User: The target is the catalytic domain of a dual specificity phosphatase from Acidobacteriaceae.

Target sequence: MIQVYPNLFVGSQDDYEMGRNEFGSWLVIQACKEPYHRQALGYTGRAVSKDHPEYLIAKRDNRLILNLVDAADPAYIPDEIMDTAISEIHAALARGQQVFVHCNQGHSRSPAIAMLYMGTHTDVLPLSFEDARVTFSGIYPPFAPAGGTSGFLRRRWLLLR

Starting minibinder: SVEELVRILSGKLYPEELEYVVRQFRRASGAQAAELLRRLKAAKSNLERRRALRDFLKAMAAQ

The two are predicted to dock like this:
């Protein structure tokens, strides 16, 4: 896992599982429908009902668990999931808590959440999305967002689309 | 004025990004345009500039 901002770390599912016993005092954000959101809700089918109160977001102890897949189309990424994630990061960092945001590969969903947080609540990234993407790639070299994730970030960065 | 907006934002945005902001600025009411310029002139950080632009563009999208 890589530190991208004071007390804010980004990585993969493997990073989480290797360090699992060390995150007890951290906020852990799991940007992964599979396996973590499925496991938290305990369903065995392809998807849970949209009427389920935890359909988008489940909280379990120190884990914020997101029903998030690496979609090709930004329209399939709910604003509520991303808004909740960056708000929880902001609150945790304000109280001096360490935060780990991970997805499955650590290339798209989790670094995108961190980048969006940094653009929303910090001054460390450039004004332009294109410059911010380049700067963030230098901070987090594994960054390779899928088309849906990249399009979502572009829209949210300055609301230009 | 558009000239003033471009002066403040030139070099901070890519040409396509700036062109979009200018198009929305030309559509804005005088009050909306004046408020954006006031905030951009007062801004001391990219965070303040980003918030000013987001608020402006969100208002334009809602019309």
């Amino acid at each position: 896992m890589i530190q991208v901002y004071p007390n804010l770390f980004v990585g993969s599912q493997d990073d989480y599982e290797m360090g699992r016993n060390e995150f007890g005092s951290w906020l852990v954000i799991q940007a992964c429908k599979e396996p973590y959101h499925r496991q938290a809700l305990g369903y065995t089918g392809r998807a849970v009902s949209k009427d389920h109160p935890e359909y988008l977001i489940a909280k379990r102890d120190n884990r914020l668990i997101l029903n998030l897949v690496d979609a090709a189309d930004p329209a399939y990424i709910p604003d509520e999931i991303m808004d909740t994630a960056i708000s929880e990061i902001h609150a945790a960092l304000a109280r001096g808590q360490q935060v780990f945001v991970h997805c499955n590969q650590g290339h798209s969903r989790s670094p995108a959440i961190a980048m969006l947080y940094m653009g929303t609540h910090t001054d460390v990234l450039p004004l332009s999305f294109e410059d911010a993407r380049v700067t963030f790639s230098g901070i987090y070299p594994p960054f390779a967002p899928a088309g849906g994730t990249s399009g979502f970030l572009r829209r949210r960065w300055l609301l230009l689309r | 004025s558009v000239e003033e907006l471009v002066r403040i934002l030139s070099g901070k945005l890519y040409p396509e990004e700036l062109e979009y902001v200018v198009r929305q600025f030309r559509r804005a009411s005088g009050a909306q345009a004046a408020e954006l310029l006031r905030r951009l002139k007062a801004a001391k950080s990219n965070l303040e500039r980003r918030r000013a632009l987001r608020d402006f563009l969100k208002a334009m999208a809602a019309q």

Reply: Every structure and outcome here is a computed prediction, with no measurement behind it.

User: The first candidate makes the binder edits Y14→S, E17→Q and Y20→E. Y14 lies against the target's E130 and D131, E17 hydrogen-bonds to its S128 and F129 backbone, and both E17 and Y20 touch its L160. Would this be a gain or a loss for binding?

Reply: A predicted loss, so the starting design remains the baseline. S14 only grazes the target's S128 and E130. Q17 and E20 still meet target L160, joined by the binder's L57, but the hydrogen bonds from position 17 are gone. A neutral amide may be a poorer acceptor there than a carboxylate, though any of the three edits could contribute.

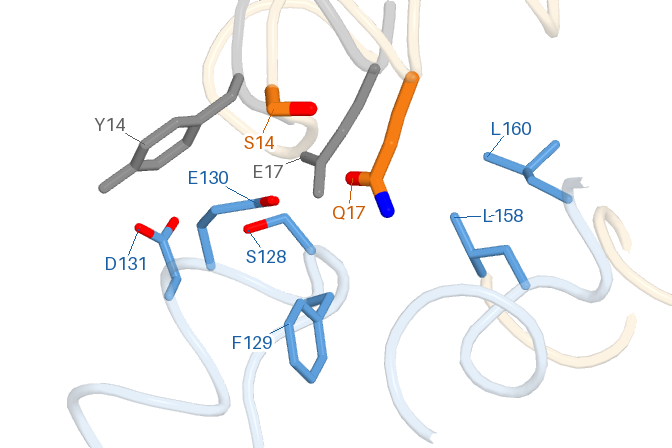
Binder edits E17→Q and Y14→S beside target S128 to D131, L158 and L160, with old side chains gray, new ones orange and target residues blue. Dashes in these pictures mark polar contacts in a single prediction; a bond that most other predictions lack is treated as absent in the text.

User: Would L13→F, E17→Y and L47→I together be considered affinity-maturing? On the target, L13 rests against L127 and S128, E17 bonds to S128 and F129, and L47 covers H121, T122 and D123.

Reply: No, they are predicted to erode affinity severely, and the baseline stays. The binder can no longer be placed reliably, so there are no new contacts to read. Two added aromatic rings might crowd the area around target S128, but the edits cannot be separated here.

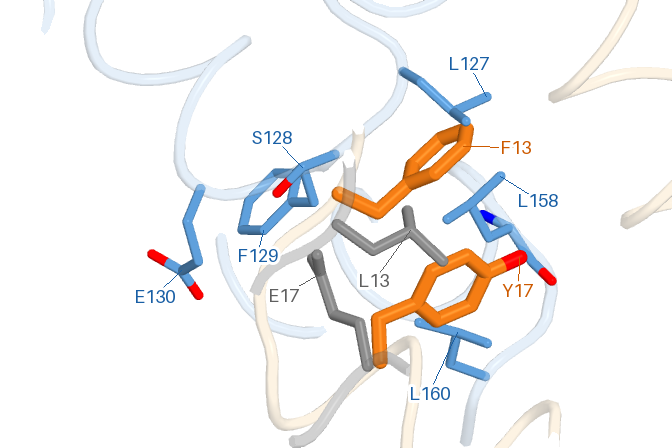
E17→Y and L13→F, overlaid on the baseline's pose, near target L127 to E130, L158 and L160.

User: Y20, in the binder's second helix, leans on target L160. Would you expect Y20→H to loosen the binder's hold?

Reply: Yes, the modelled hold loosens, and the edit is dropped. H20 just brushes target L159, while target L158 gains contact with the binder's L57 and loses it with R50. The smaller, more polar ring probably covers this leucine-rich stretch less well.

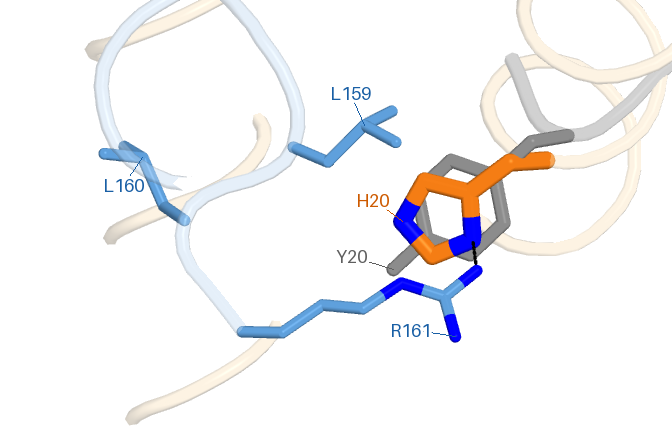
Y20→H with target L159, L160 and R161.

User: L57, in the binder's fourth helix, only skims the target's L158, L159 and L160. Any binding benefit from L57→Y?

Reply: None. It is a large predicted liability, so leucine stays. No dependable bound arrangement emerges. Light contact need not mean spare room, and a rigid tyrosine ring may simply be too bulky between the helix and those leucines.

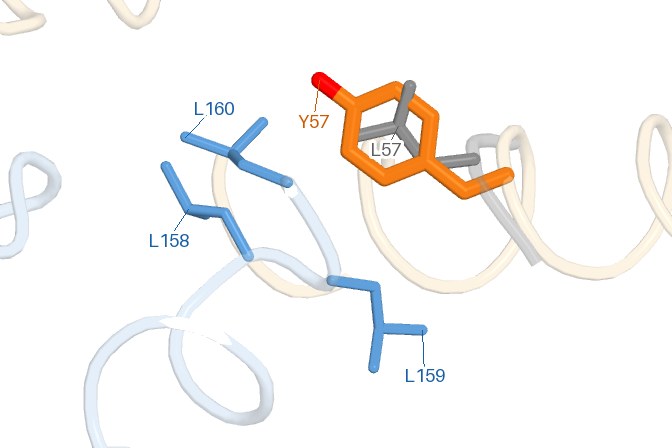
L57→Y, overlaid on the baseline's pose, with target L158, L159 and L160.

User: S45 sits in the loop just before the binder's fourth helix and touches target D123. Explain what S45→T does to binding.

Reply: It enhances predicted binding, and T45 enters the baseline. Threonine touches the same D123, and farther along the binder, L57 now settles against target L159. Threonine keeps the hydroxyl and adds a methyl group, which could steady the start of the helix, but the local contacts do not explain the gain.

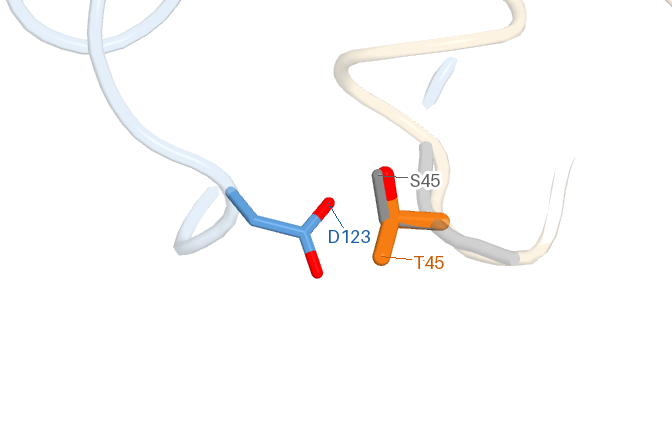
S45→T next to target D123.

User: The binder's R50, in the fourth helix, hydrogen-bonds to the target backbone at G119, L125 and P126 and lies against L127 and W157. Tighter or looser binding after R50→N?

Reply: Much looser in the prediction, so R50 is retained. The candidate has no convincing docked position. Arginine can donate hydrogen bonds to several backbone carbonyls while its long stem rests on hydrophobic groups. Asparagine is probably too short to do either job here.

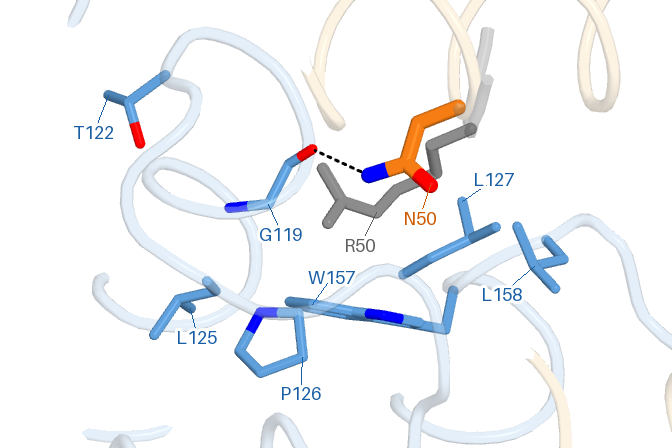
R50→N among target G119, T122, L125, P126, L127, W157 and L158.

User: Would L13→I, Y14→N and L47→H be a gain or a loss? L13 meets the target's L127 and S128, Y14 touches its E130 and now hydrogen-bonds to D131, and L47 lies along its H121 to D123.

Reply: A heavy predicted loss, leaving the baseline as it is. The complex is too uncertain to show new contacts. These edits alter the binder's loop and fourth helix at once, possibly disturbing the packing at both, and none can be blamed individually.

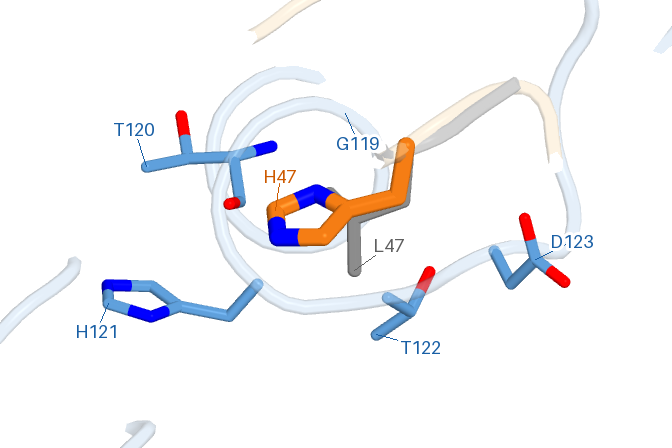
L47→H alongside target G119 to D123.

User: Would K12→S, E17→L and L47→H count as affinity-maturing? The loop residue K12 touches target L127, E17 bonds to target S128 and F129, and L47 contacts target H121 to D123.

Reply: No, computed affinity erodes sharply, and none is kept. The binder finds no clear seat on the target. Leucine's side chain cannot accept the hydrogen bonds that glutamate does, which is one plausible cause, although the other two edits may also cost packing.

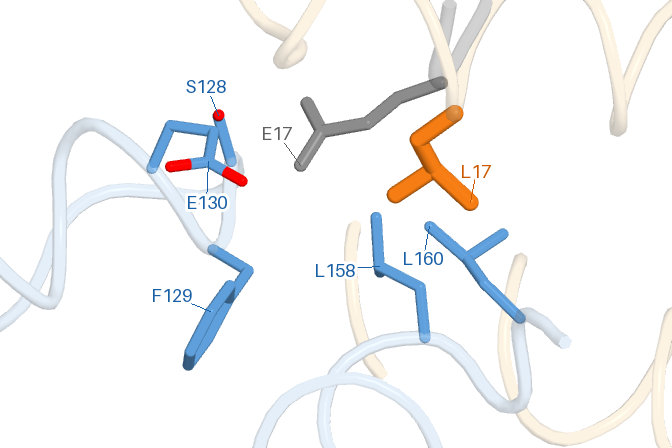
E17→L, overlaid on the baseline's pose, near target S128, F129, E130, L158 and L160.

User: E17→D keeps the charge but shortens the side chain that bonds to target S128 and the F129 backbone. Would you expect it to loosen the hold?

Reply: Yes, it is predicted to loosen, so E17 stays. D17 still touches target L160 and forms salt bridges with target R154 and R161, but loses the original hydrogen bonds. Elsewhere, the binder's L57 gains target L160, Y14 stops packing against target D131, and R54 loses its bond to target T120. Glutamate's reach seems to matter more than the new charge pairs.

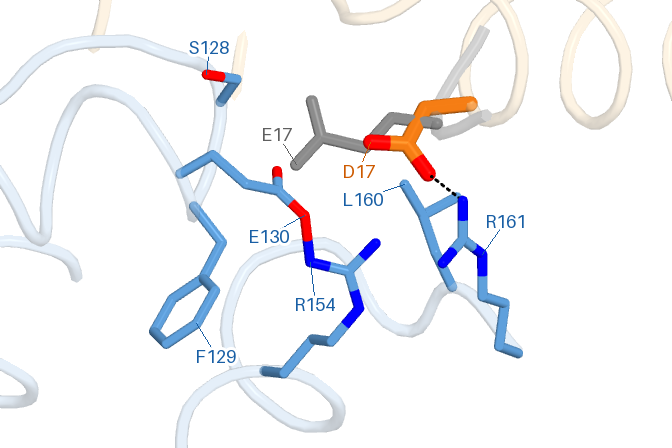
E17→D with target S128, F129, E130, R154, L160 and R161.

User: Any benefit from Y14→R, E17→T and L47→N? On the target, Y14 contacts E130 and D131, E17 engages S128, F129 and L160, and L47 rests on H121 to D123.

Reply: None. The set is a major predicted liability and is discarded. Arginine looks like a natural partner for the target's acidic E130 and D131, but there is no trustworthy complex to show such a pairing. Lost reach at binder position 17 and lost hydrophobic surface at 47 could outweigh any attraction.

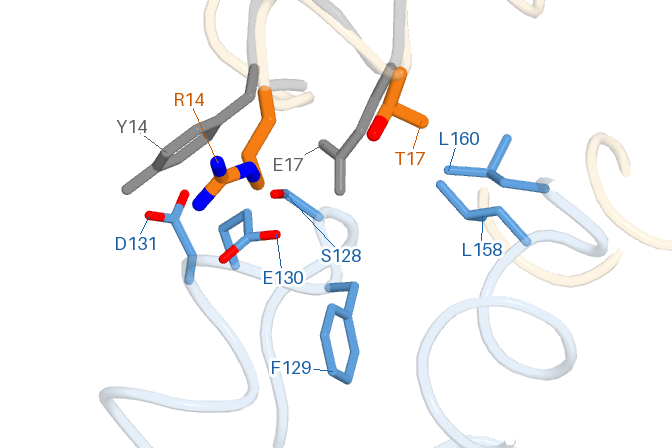
E17→T and Y14→R, overlaid on the baseline's pose, near target S128 to D131, L158 and L160.

User: Explain what Y14→E, R50→L and R54→K do to binding. Y14 sits against target E130 and D131, R50 bonds to the target backbone at G119, L125 and P126, and R54 bonds to target T120 and the backbone of R156 and W157.

Reply: They greatly impair predicted binding, and the baseline is unchanged. Where the binder sits becomes unclear. Leucine cannot reproduce R50's hydrogen bonds, which fits the result with asparagine. E14 may also be repelled by the target's acidic pair, and K54 offers fewer donors than arginine, so the cause may be shared.

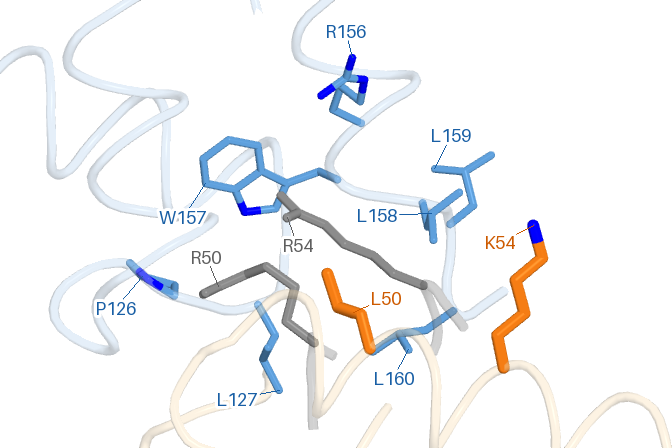
R50→L and R54→K with target P126, L127 and R156 to L160.

User: Tighter or looser after E17→Y alone, replacing the glutamate that contacts target S128, F129 and L160?

Reply: Far looser, as modelled, and the edit is rejected. No reliable binding mode appears, so this edit is damaging even without the earlier L13→F and L47→I. The site beside the target's F129 backbone probably suits a slim, charged acceptor much better than a broad ring.

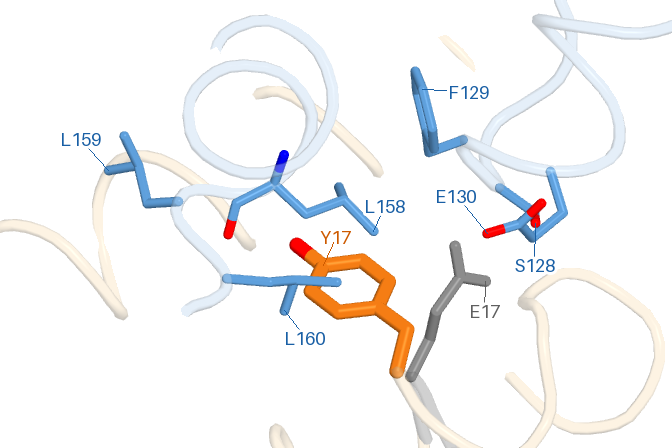
E17→Y, overlaid on the baseline's pose, with target S128 to E130 and L158 to L160.

User: L53, in the binder's fourth helix, nestles against target L127 and L158. Would L53→I be a gain or a loss?

Reply: A predicted gain, and I53 joins T45 in the baseline. It touches the same two leucines. Meanwhile the binder's R54 loses its bonds to target T120 and the W157 backbone and comes near the like-charged R156, which looks unfavorable. The contacts do not account for the improvement, though isoleucine's branching may fit this hydrophobic patch better.

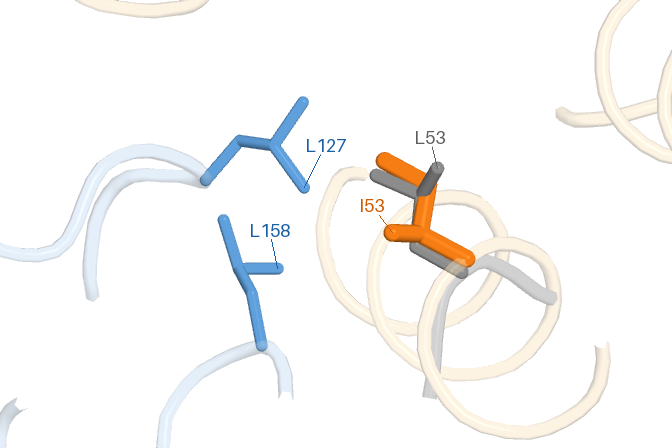
L53→I beside target L127 and L158.

User: Would V21→F, R51→N and A61→D mature affinity? V21, in the second helix, grazes target L160. In the fourth, R51 bonds to the target's T120 backbone and A61 scarcely reaches its R161.

Reply: No, predicted affinity erodes, and the baseline holds. D61 forms a salt bridge with target R161, and the binder's R54 regains the target's W157 backbone and escapes the charge of R156. However, neither F21 nor N51 keeps a consistent contact with the target. Losing R51's bond may outweigh the gains, but that edit is not tested alone.

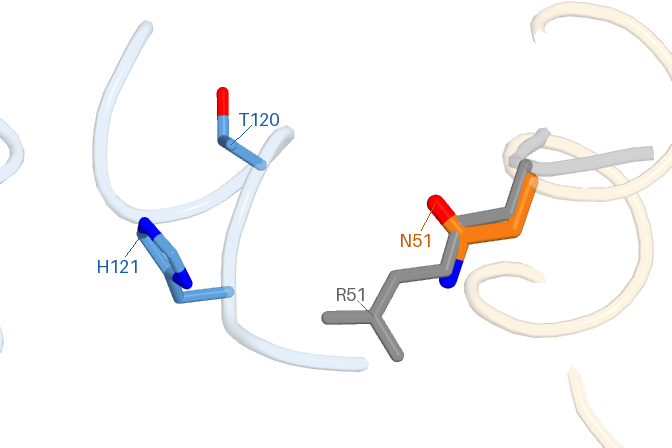
R51→N near target T120 and H121.

User: The binder's R54 bonds to the backbone of target R156, sits near its positive charge, and touches target L158 and L159. Would you expect R54→V to loosen the hold?

Reply: Yes, the computed hold loosens, so arginine remains. V54 keeps contact with both leucines and removes the charge conflict, but gives up the hydrogen bond. That suggests the bond is worth more than the repulsion costs.

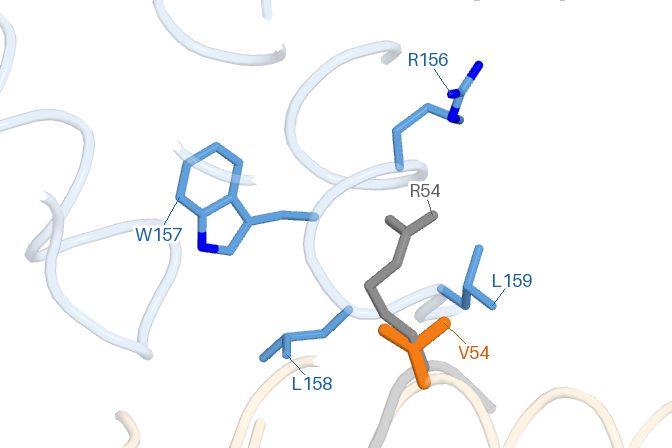
R54→V with target R156, W157, L158 and L159.

User: In the current baseline, Y20 touches target R161 as well as L160. Any benefit from Y20→H now?

Reply: None. It is again a predicted liability and is not adopted. H20 keeps target L160 but not R161. The binder's R54 picks up contact with target W157, while R50 loses target L158. As before, the smaller ring probably covers less of the target.

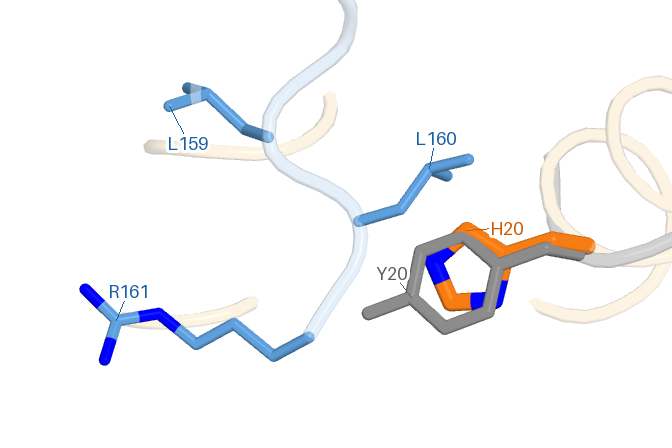
Y20→H beside target L159, L160 and R161.

User: Explain what Y14→S, Y20→H and L57→I do together. Y14 touches target E130 and bonds to D131, Y20 meets target L160 and R161, and L57 rests on target L159.

Reply: They enhance predicted binding, and all three enter the baseline. I57 spans target L159 and L160, H20 touches L160, and S14 only brushes target S128. The binder's E17 loses its bond to S128 but gains contact with target L158, while R54 recovers the target's W157 backbone and is no longer close to the charge of R156.

Since Y20→H alone is unfavorable, one or both of its companions presumably compensate or change how it fits. The broader leucine contact of I57 is a plausible explanation, but no candidate isolates it.

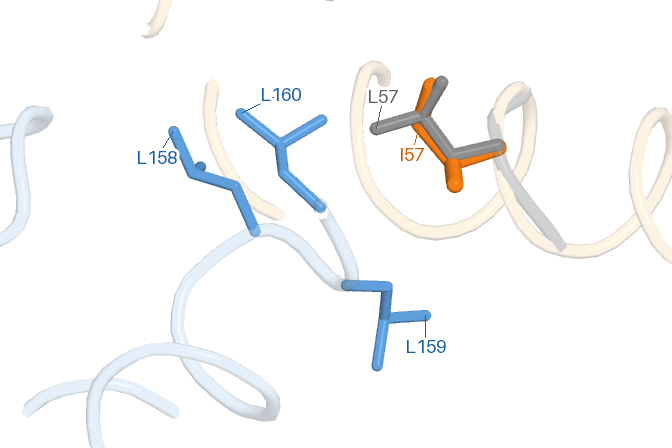
L57→I against target L158, L159 and L160.

User: Which design is best overall?

Reply: The one carrying Y14→S, Y20→H, S45→T, L53→I and L57→I. It is predicted to bind far better than the start, with a confidently modelled interface.

Final sequence: SVEELVRILSGKLSPEELEHVVRQFRRASGAQAAELLRRLKAAKTNLERRRAIRDFIKAMAAQ

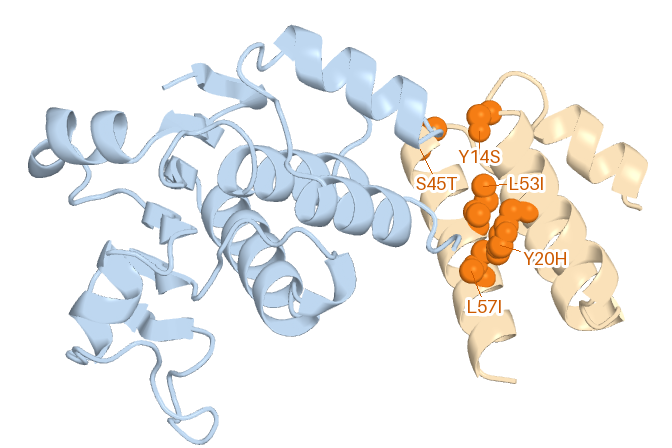
The whole final complex, with the target pale blue, the binder pale orange and side chains that differ from the start as orange spheres.

User: What does this target want from a binder?

Reply: The predictions favor long polar side chains that reach the target's backbone. On the binder, that means glutamate at 17 for target F129, and arginine at 50 for target G119, L125 and P126. Arginine is also favored at 54, for target W157, and less certainly at 51, for target T120.

Around these, they favor branched aliphatic side chains against the target's L127 and L158 to L160, with isoleucine at binder position 53 and, in combination, at 57. Threonine at 45 suits the edge near target D123. The binder's L13 and L47 seem worth keeping, although they change only in groups. Serine at 14 and histidine at 20 succeed only as a set with I57.

The predictions argue against tyrosine at 17 or 57, against shortening 17, 50 or 54, and against trading hydrogen bonds to the target's backbone for new salt bridges.